A nanobody against a Chloroflexota Hsp90 ATPase activator homologue

The nanobody covers a mixed surface, where aromatic side chains from helices and strands lie among charged residues and polar loops. That surface belongs to an Activator of Hsp90 ATPase homologue 1/2-like C-terminal domain-containing protein from unclassified Chloroflexota. All structures and binding effects here are computed, not measured, and may be mistaken.

Target sequence: MAVETKVIERVITIDAPPATVFRLLTDPAQYVRWKGKLAELEPQPGGKFRVEFASTKDIAAGKYVEVIRDRRVVFTWGWEGNEMVPPGSSTVEIDLEPTGSGTRLRLVHRGLPDGAVTSHTEGWDYFLPRLVDVGAGREPREAPEAEAKR

Starting nanobody: EVQLVESGGGLVQPGGSLRLSCAASGRISIFASMGWYRQAPGKGRELVAGISGFSGNTGYADSVKGRFTISRDNAKNTLYLQMNSLRPEDTAVYYCAFKPFSFTDDDDDEYDYWGQGTLVTVSS

The two are predicted to dock like this:
């Protein structure tokens, strides 16, 4: 029986022009301001997408599928060493639309197996607000787990 | 405040199986990394199995690889260790542990929270 694949979709508004948001998505030094410790990003079709996270030591990896300056980024996604969600097994699509002096960002993550949807939804719900903060020139908010240590 | 409570230990014959559970209370993000440790009498605490919060990647000590399986049920906030083909050398107190996710701290790999332990005895 085929497993039905759910889609994660989020829409956010960032107080920065699309060019700034695009750099936060494609420039390794800008990317790690909101997500990951180390990023290896080659933002053209077939180019490498690889992000290492600090505290978990997990590595998200895939390849870029489509890159349209200031408008759209599509890359595949998975985790190195992971049998359920291996590199290349899912796809993240991000569209940017100008809205006055800001940007409307639409994120779609498709191709995740049912067992991985909740964790990846919570991941985006943690990281996207950090992207909003950095885009607006604010310090990114901390992880909920840091709060739990108190 | 996070609290971890292990259960499922007991006495079992060599070759038998046990399933340990670790129920977490309080606020635990699904991004926390979790693991099972064990400590035999007179020995240090050793890592048995771990599971990463983001990827769900698992790792095992060589001595248990192929016999033990770690898993996590995020809906129940519970960590499991399925122990098969148990041997006398698996006898120990088993502890679950949790390391909160921290975006800014990449040098501290030690687990912050520990349960009280559950005893597993493998003896004929």

Numbering runs sequentially along each chain and follows no antibody scheme. Each round mutates the current lead, the best binder so far, which is replaced only when a variant improves on it.

In round 1, D106P in CDR3 yields a binder predicted to grip the target about as firmly as the starting design. The aspartate forms a salt bridge with target K37, while proline finds no lasting partner and the pose shifts. New CDR2 hydrogen bonds to the backbone of target K57 may offset the loss.

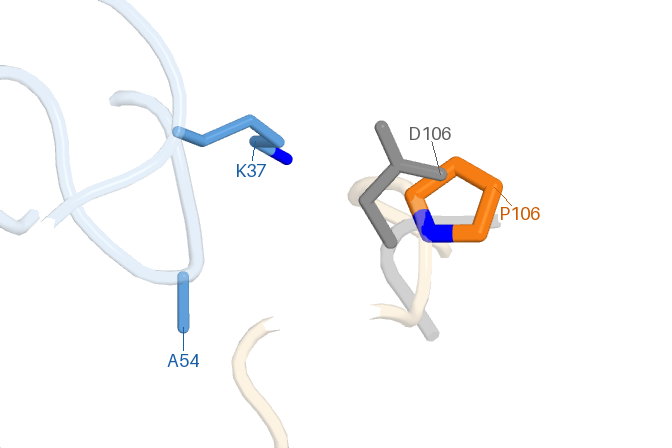
D106P near target K37 and A54, with the old side chain gray, the new one orange and target residues blue. Only one of the repeated predictions is pictured each time, with dashes for its possible hydrogen bonds; only those that persist from model to model count as bonds in the text.

In round 2, F54W in CDR2 is expected to leave binding about as tight. Both rings rest against target F53, W79 and F127. The larger indole trades target T56 and D58 for W77, G123 and a hydrogen bond to the S119 backbone, apparently an even exchange.

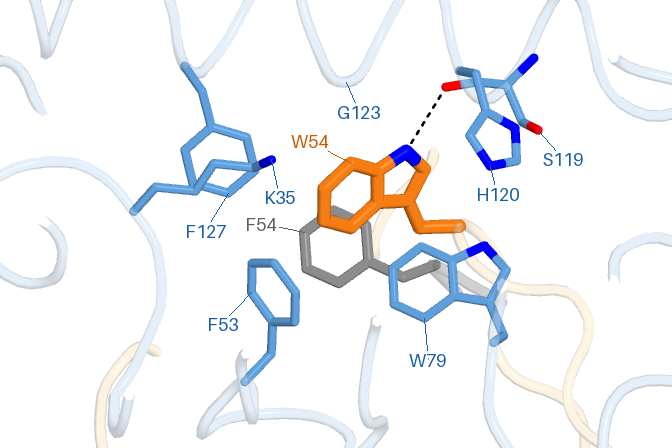
F54W among target F53, W79, S119, G123 and F127.

Round 3's D108P form grips about as tightly in the model. Neither residue at this CDR3 position holds on to the target, which may explain the tolerance, although the pose shifts and some contacts elsewhere lapse.

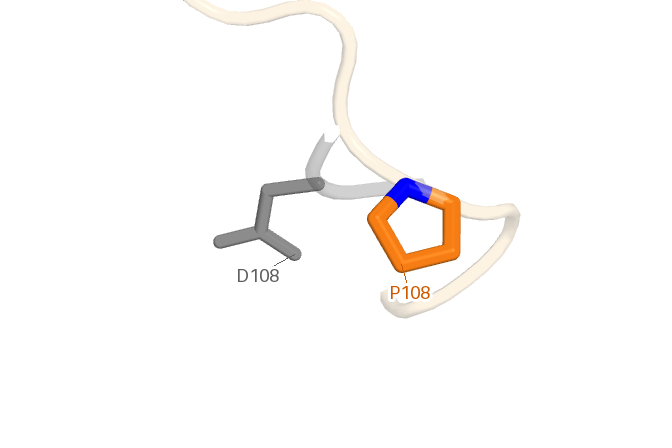
D108P, with the old binder laid onto the new pose and no target residue close enough to draw.

Round 4 combines S52T and N57K in CDR2 with D112Y in CDR3, yielding a binder predicted to grip far less firmly. In the current lead, S52 hydrogen-bonds to target D58, N57 bonds to target N82 and the E80 backbone, and D112 pairs with target K149. The variant cannot be placed reliably, and no single mutation can be blamed.

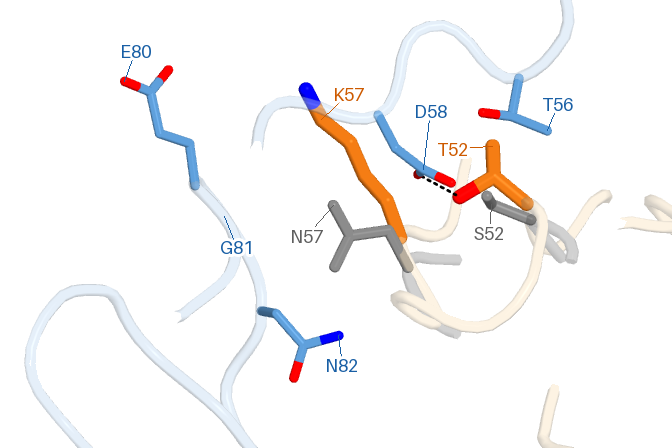
N57K and S52T beside target D58, E80 and N82.

In round 5, S102Q in CDR3 is expected to leave binding less tight. The serine's backbone hydrogen-bonds to target S55. Glutamine could make the same bond, so its bulk may be the trouble, but the new pose is too uncertain to tell.

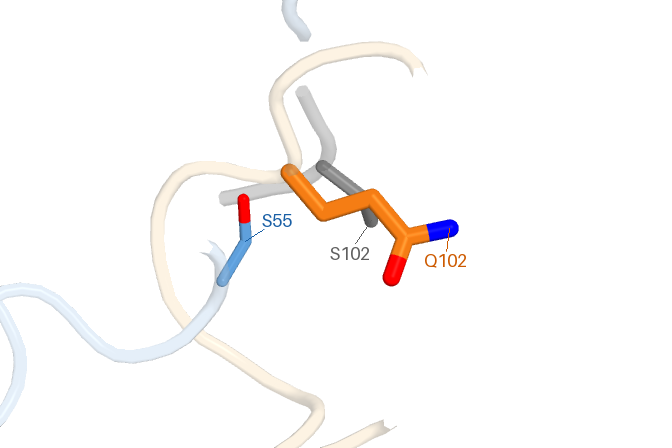
S102Q next to target S55.

Round 6's G56R form is predicted to grip about as tightly. This CDR2 glycine only grazes target N82, and arginine merely brushes N82 and S119. Binder D106 and D109 lose their salt bridges to target K37 and K57 at no evident cost.

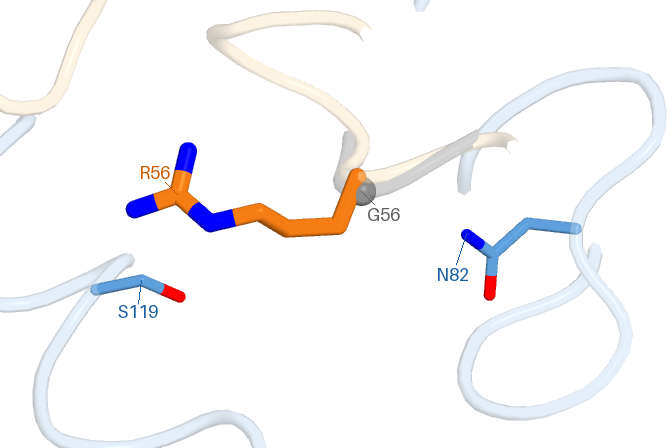
G56R near target N82 and S119.

In round 7, S55I, N57R and D106S yield a binder modelled as gripping far less firmly, with no dependable pose. Binder S55 hydrogen-bonds to target D58 and N82, so bulky replacements here and at binder N57 plausibly disrupt CDR2's polar network. D106S also removes the charge facing target K37, and the effects cannot be separated.

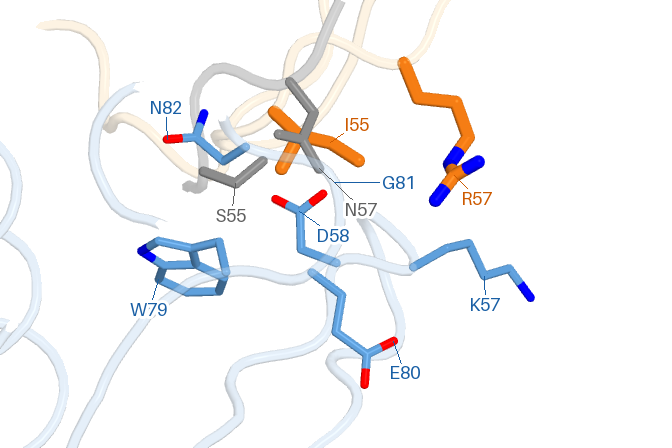
S55I and N57R near target D58, W79, E80 and N82.

In round 8, F101N in CDR3 is expected to leave binding about as tight. The ring lies against target T56 and Y126, whereas asparagine touches target A143. In the shifted pose, CDR2 bonds to the backbone of target K57 and binder F103 reaches target F53, perhaps compensating.

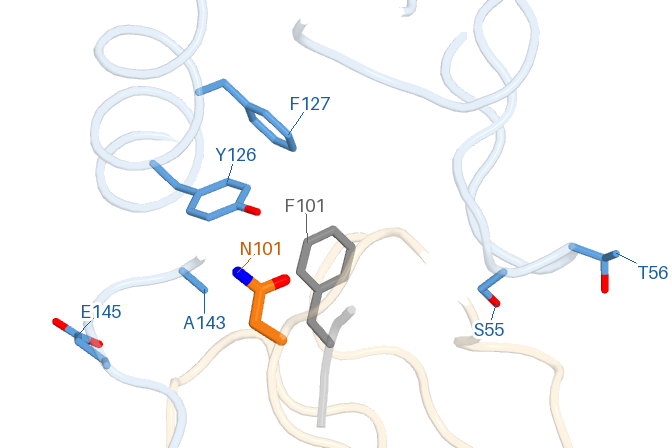
F101N with target T56, Y126 and A143.

Round 9's F31D form is predicted to grip less tightly. This CDR1 ring covers E122, G123 and Y126 on a target helix. Aspartate probably sacrifices that packing and brings like charge near target E122, though its own placement is unresolved.

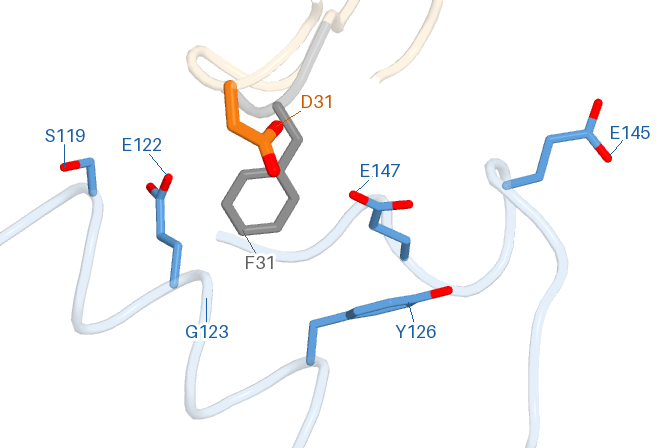
F31D beside target E122, G123 and Y126.

In round 10, S55L yields a binder computed to grip less firmly than the current lead. The CDR2 serine tucks against target D58 and W79 and hydrogen-bonds to D58. Leucine is larger and has no hydroxyl, which may be why no convincing pose emerges.

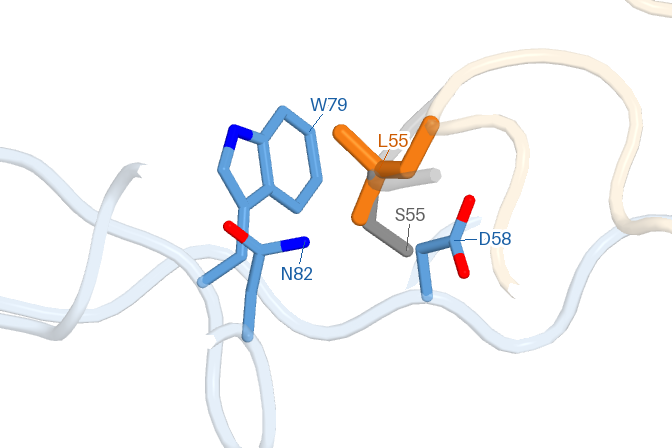
S55L with target D58, W79 and N82.

In round 11, F103K in CDR3 is expected to leave the nanobody binding more tightly, and this variant becomes the current lead. Phenylalanine leans on target F127 and R130, while lysine only skims target E142. The contacts do not explain the gain.

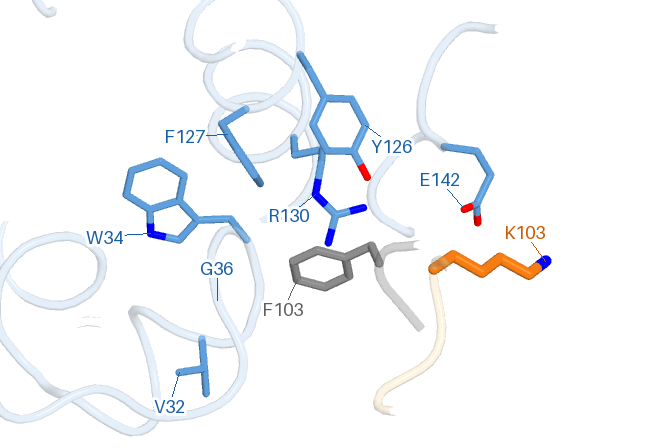
F103K near target F127, R130 and E142.

Round 12's N57K form is predicted to grip far less tightly, and it has no trustworthy pose. Asparagine's short amide can both donate and accept hydrogen bonds, and here it engages target N82 and the E80 backbone. A long lysine probably cannot reproduce that geometry, even with acidic residues nearby.

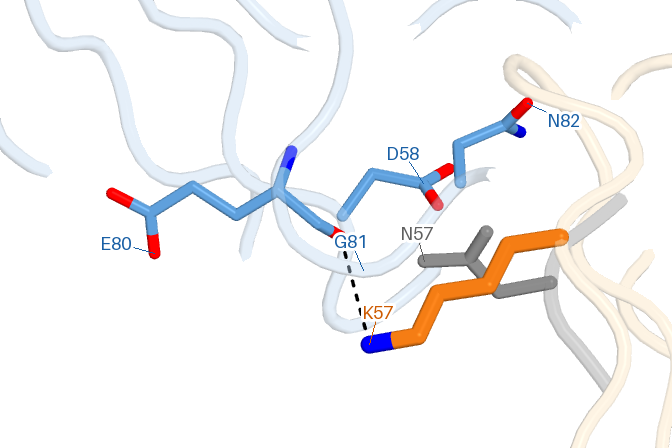
N57K beside target D58, E80, G81 and N82.

In round 13, S29R, F54W and N57Y yield a binder predicted to grip far less firmly, again without a reliable placement. In the current lead, S29 of CDR1 hardly reaches target P144, while F54 and N57 make their familiar CDR2 contacts. Since F54W alone is tolerated in round 2, losing the asparagine is the likeliest cause, though N57Y is not isolated.

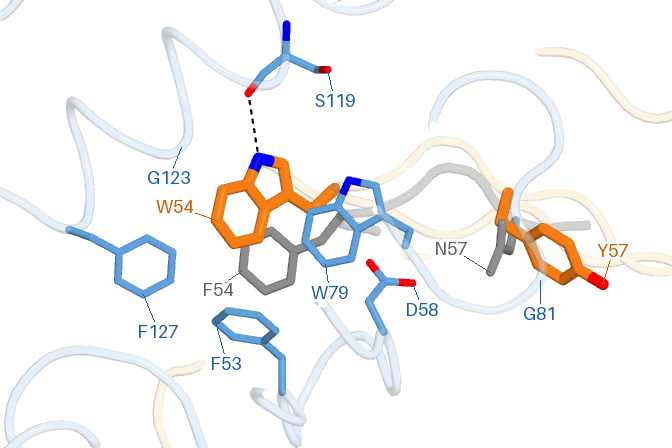
F54W and N57Y among target F53, D58, W79, G81 and F127.

In round 14, F101Y is expected to leave binding tighter, and it joins F103K in the current lead. Phenylalanine here contacts target S55, Y126 and A143, and tyrosine keeps only Y126. Meanwhile, binder K103 gains a hydrogen bond to the backbone of target V32, and binder D109 loses its salt bridge to target K57. The benefit may come from CDR3 resettling, since the added hydroxyl has no evident partner.

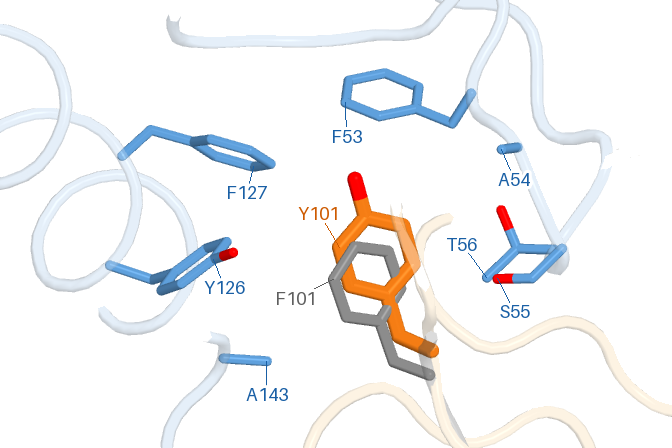
F101Y near target S55, T56, Y126 and A143.

Round 15's form, carrying I28T, S29F and K103D, is predicted to grip more tightly, and all three mutations enter the current lead. In CDR1, I28's contacts with target A146 and A148 disappear, as does S29's light touch on target A143 and P144, and neither replacement finds a steady partner. In CDR3, lysine sits near the like charge of target R130, whereas aspartate forms a salt bridge with it and hydrogen-bonds to target Y126. Binder Y101 also gains packing against target T56 and F127. Charge reversal is an appealing explanation, but it is not tested alone.

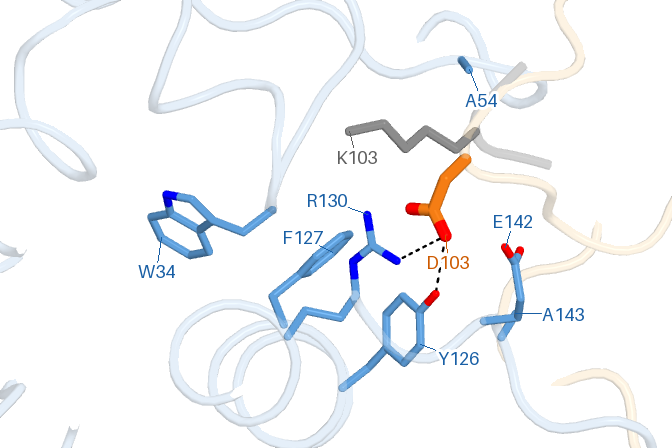
K103D with target Y126, F127 and R130.

In round 16, G26N yields a binder modelled as gripping about as firmly as the current lead. Neither residue at this CDR1 position keeps in contact with the target, so the amide seems to have nothing to contribute.

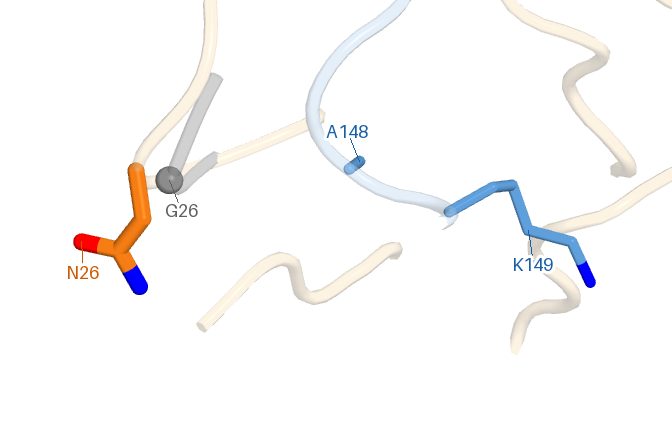
G26N near target A148 and K149.

In round 17, F31S is expected to leave binding far less tight. The ring's cover over target E122, G123 and Y126 gives way to a faint touch on target T56, and binder D103 loses its hydrogen bond to target Y126. Since neutral serine suffers as well as aspartate, the missing ring probably matters more than charge.

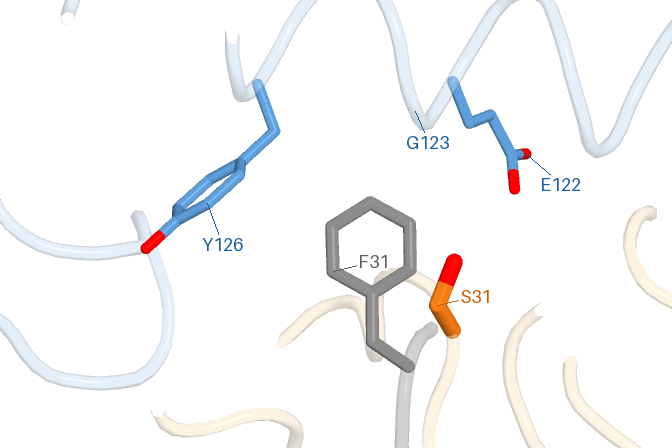
F31S beside target E122, G123 and Y126.

The best design overall comes from round 15. It differs from the start by I28T, S29F, F101Y and F103D, and is predicted to bind far more tightly, with a confidently modelled interface.

Final sequence: EVQLVESGGGLVQPGGSLRLSCAASGRTFIFASMGWYRQAPGKGRELVAGISGFSGNTGYADSVKGRFTISRDNAKNTLYLQMNSLRPEDTAVYYCAFKPYSDTDDDDDEYDYWGQGTLVTVSS

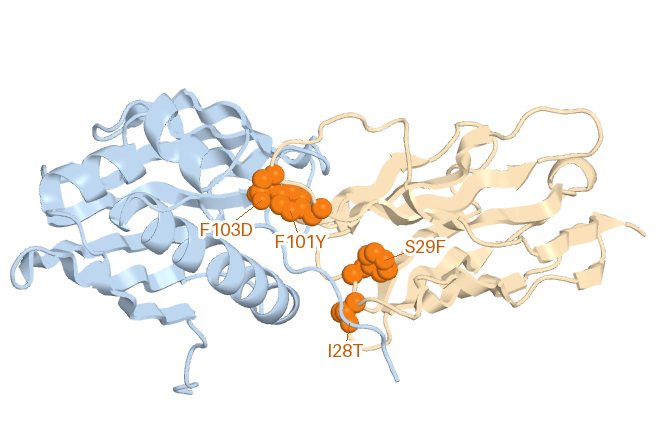
The whole final complex, with the target pale blue, the binder pale orange and side chains that differ from the start as orange spheres.

The predictions favor a binder that combines aromatic packing with closely fitted hydrogen bonds. Binder position 31 wants phenylalanine against the target helix, and position 54 suits phenylalanine or tryptophan among target F53, W79 and F127. Beside it, the small polar residues S52, S55 and N57 of CDR2 engage target D58, E80 and N82. In CDR3, the favored arrangement is tyrosine at 101 against target Y126, serine at 102 beside target S55, and aspartate at 103 facing target R130, though the aspartate's support comes from a combined change.

The changes to avoid are small polar residues at binder position 31 and larger side chains at 55, 57 or 102. Binder positions 26, 56, 106 and 108 accept the single mutations tried there, with no predicted gain.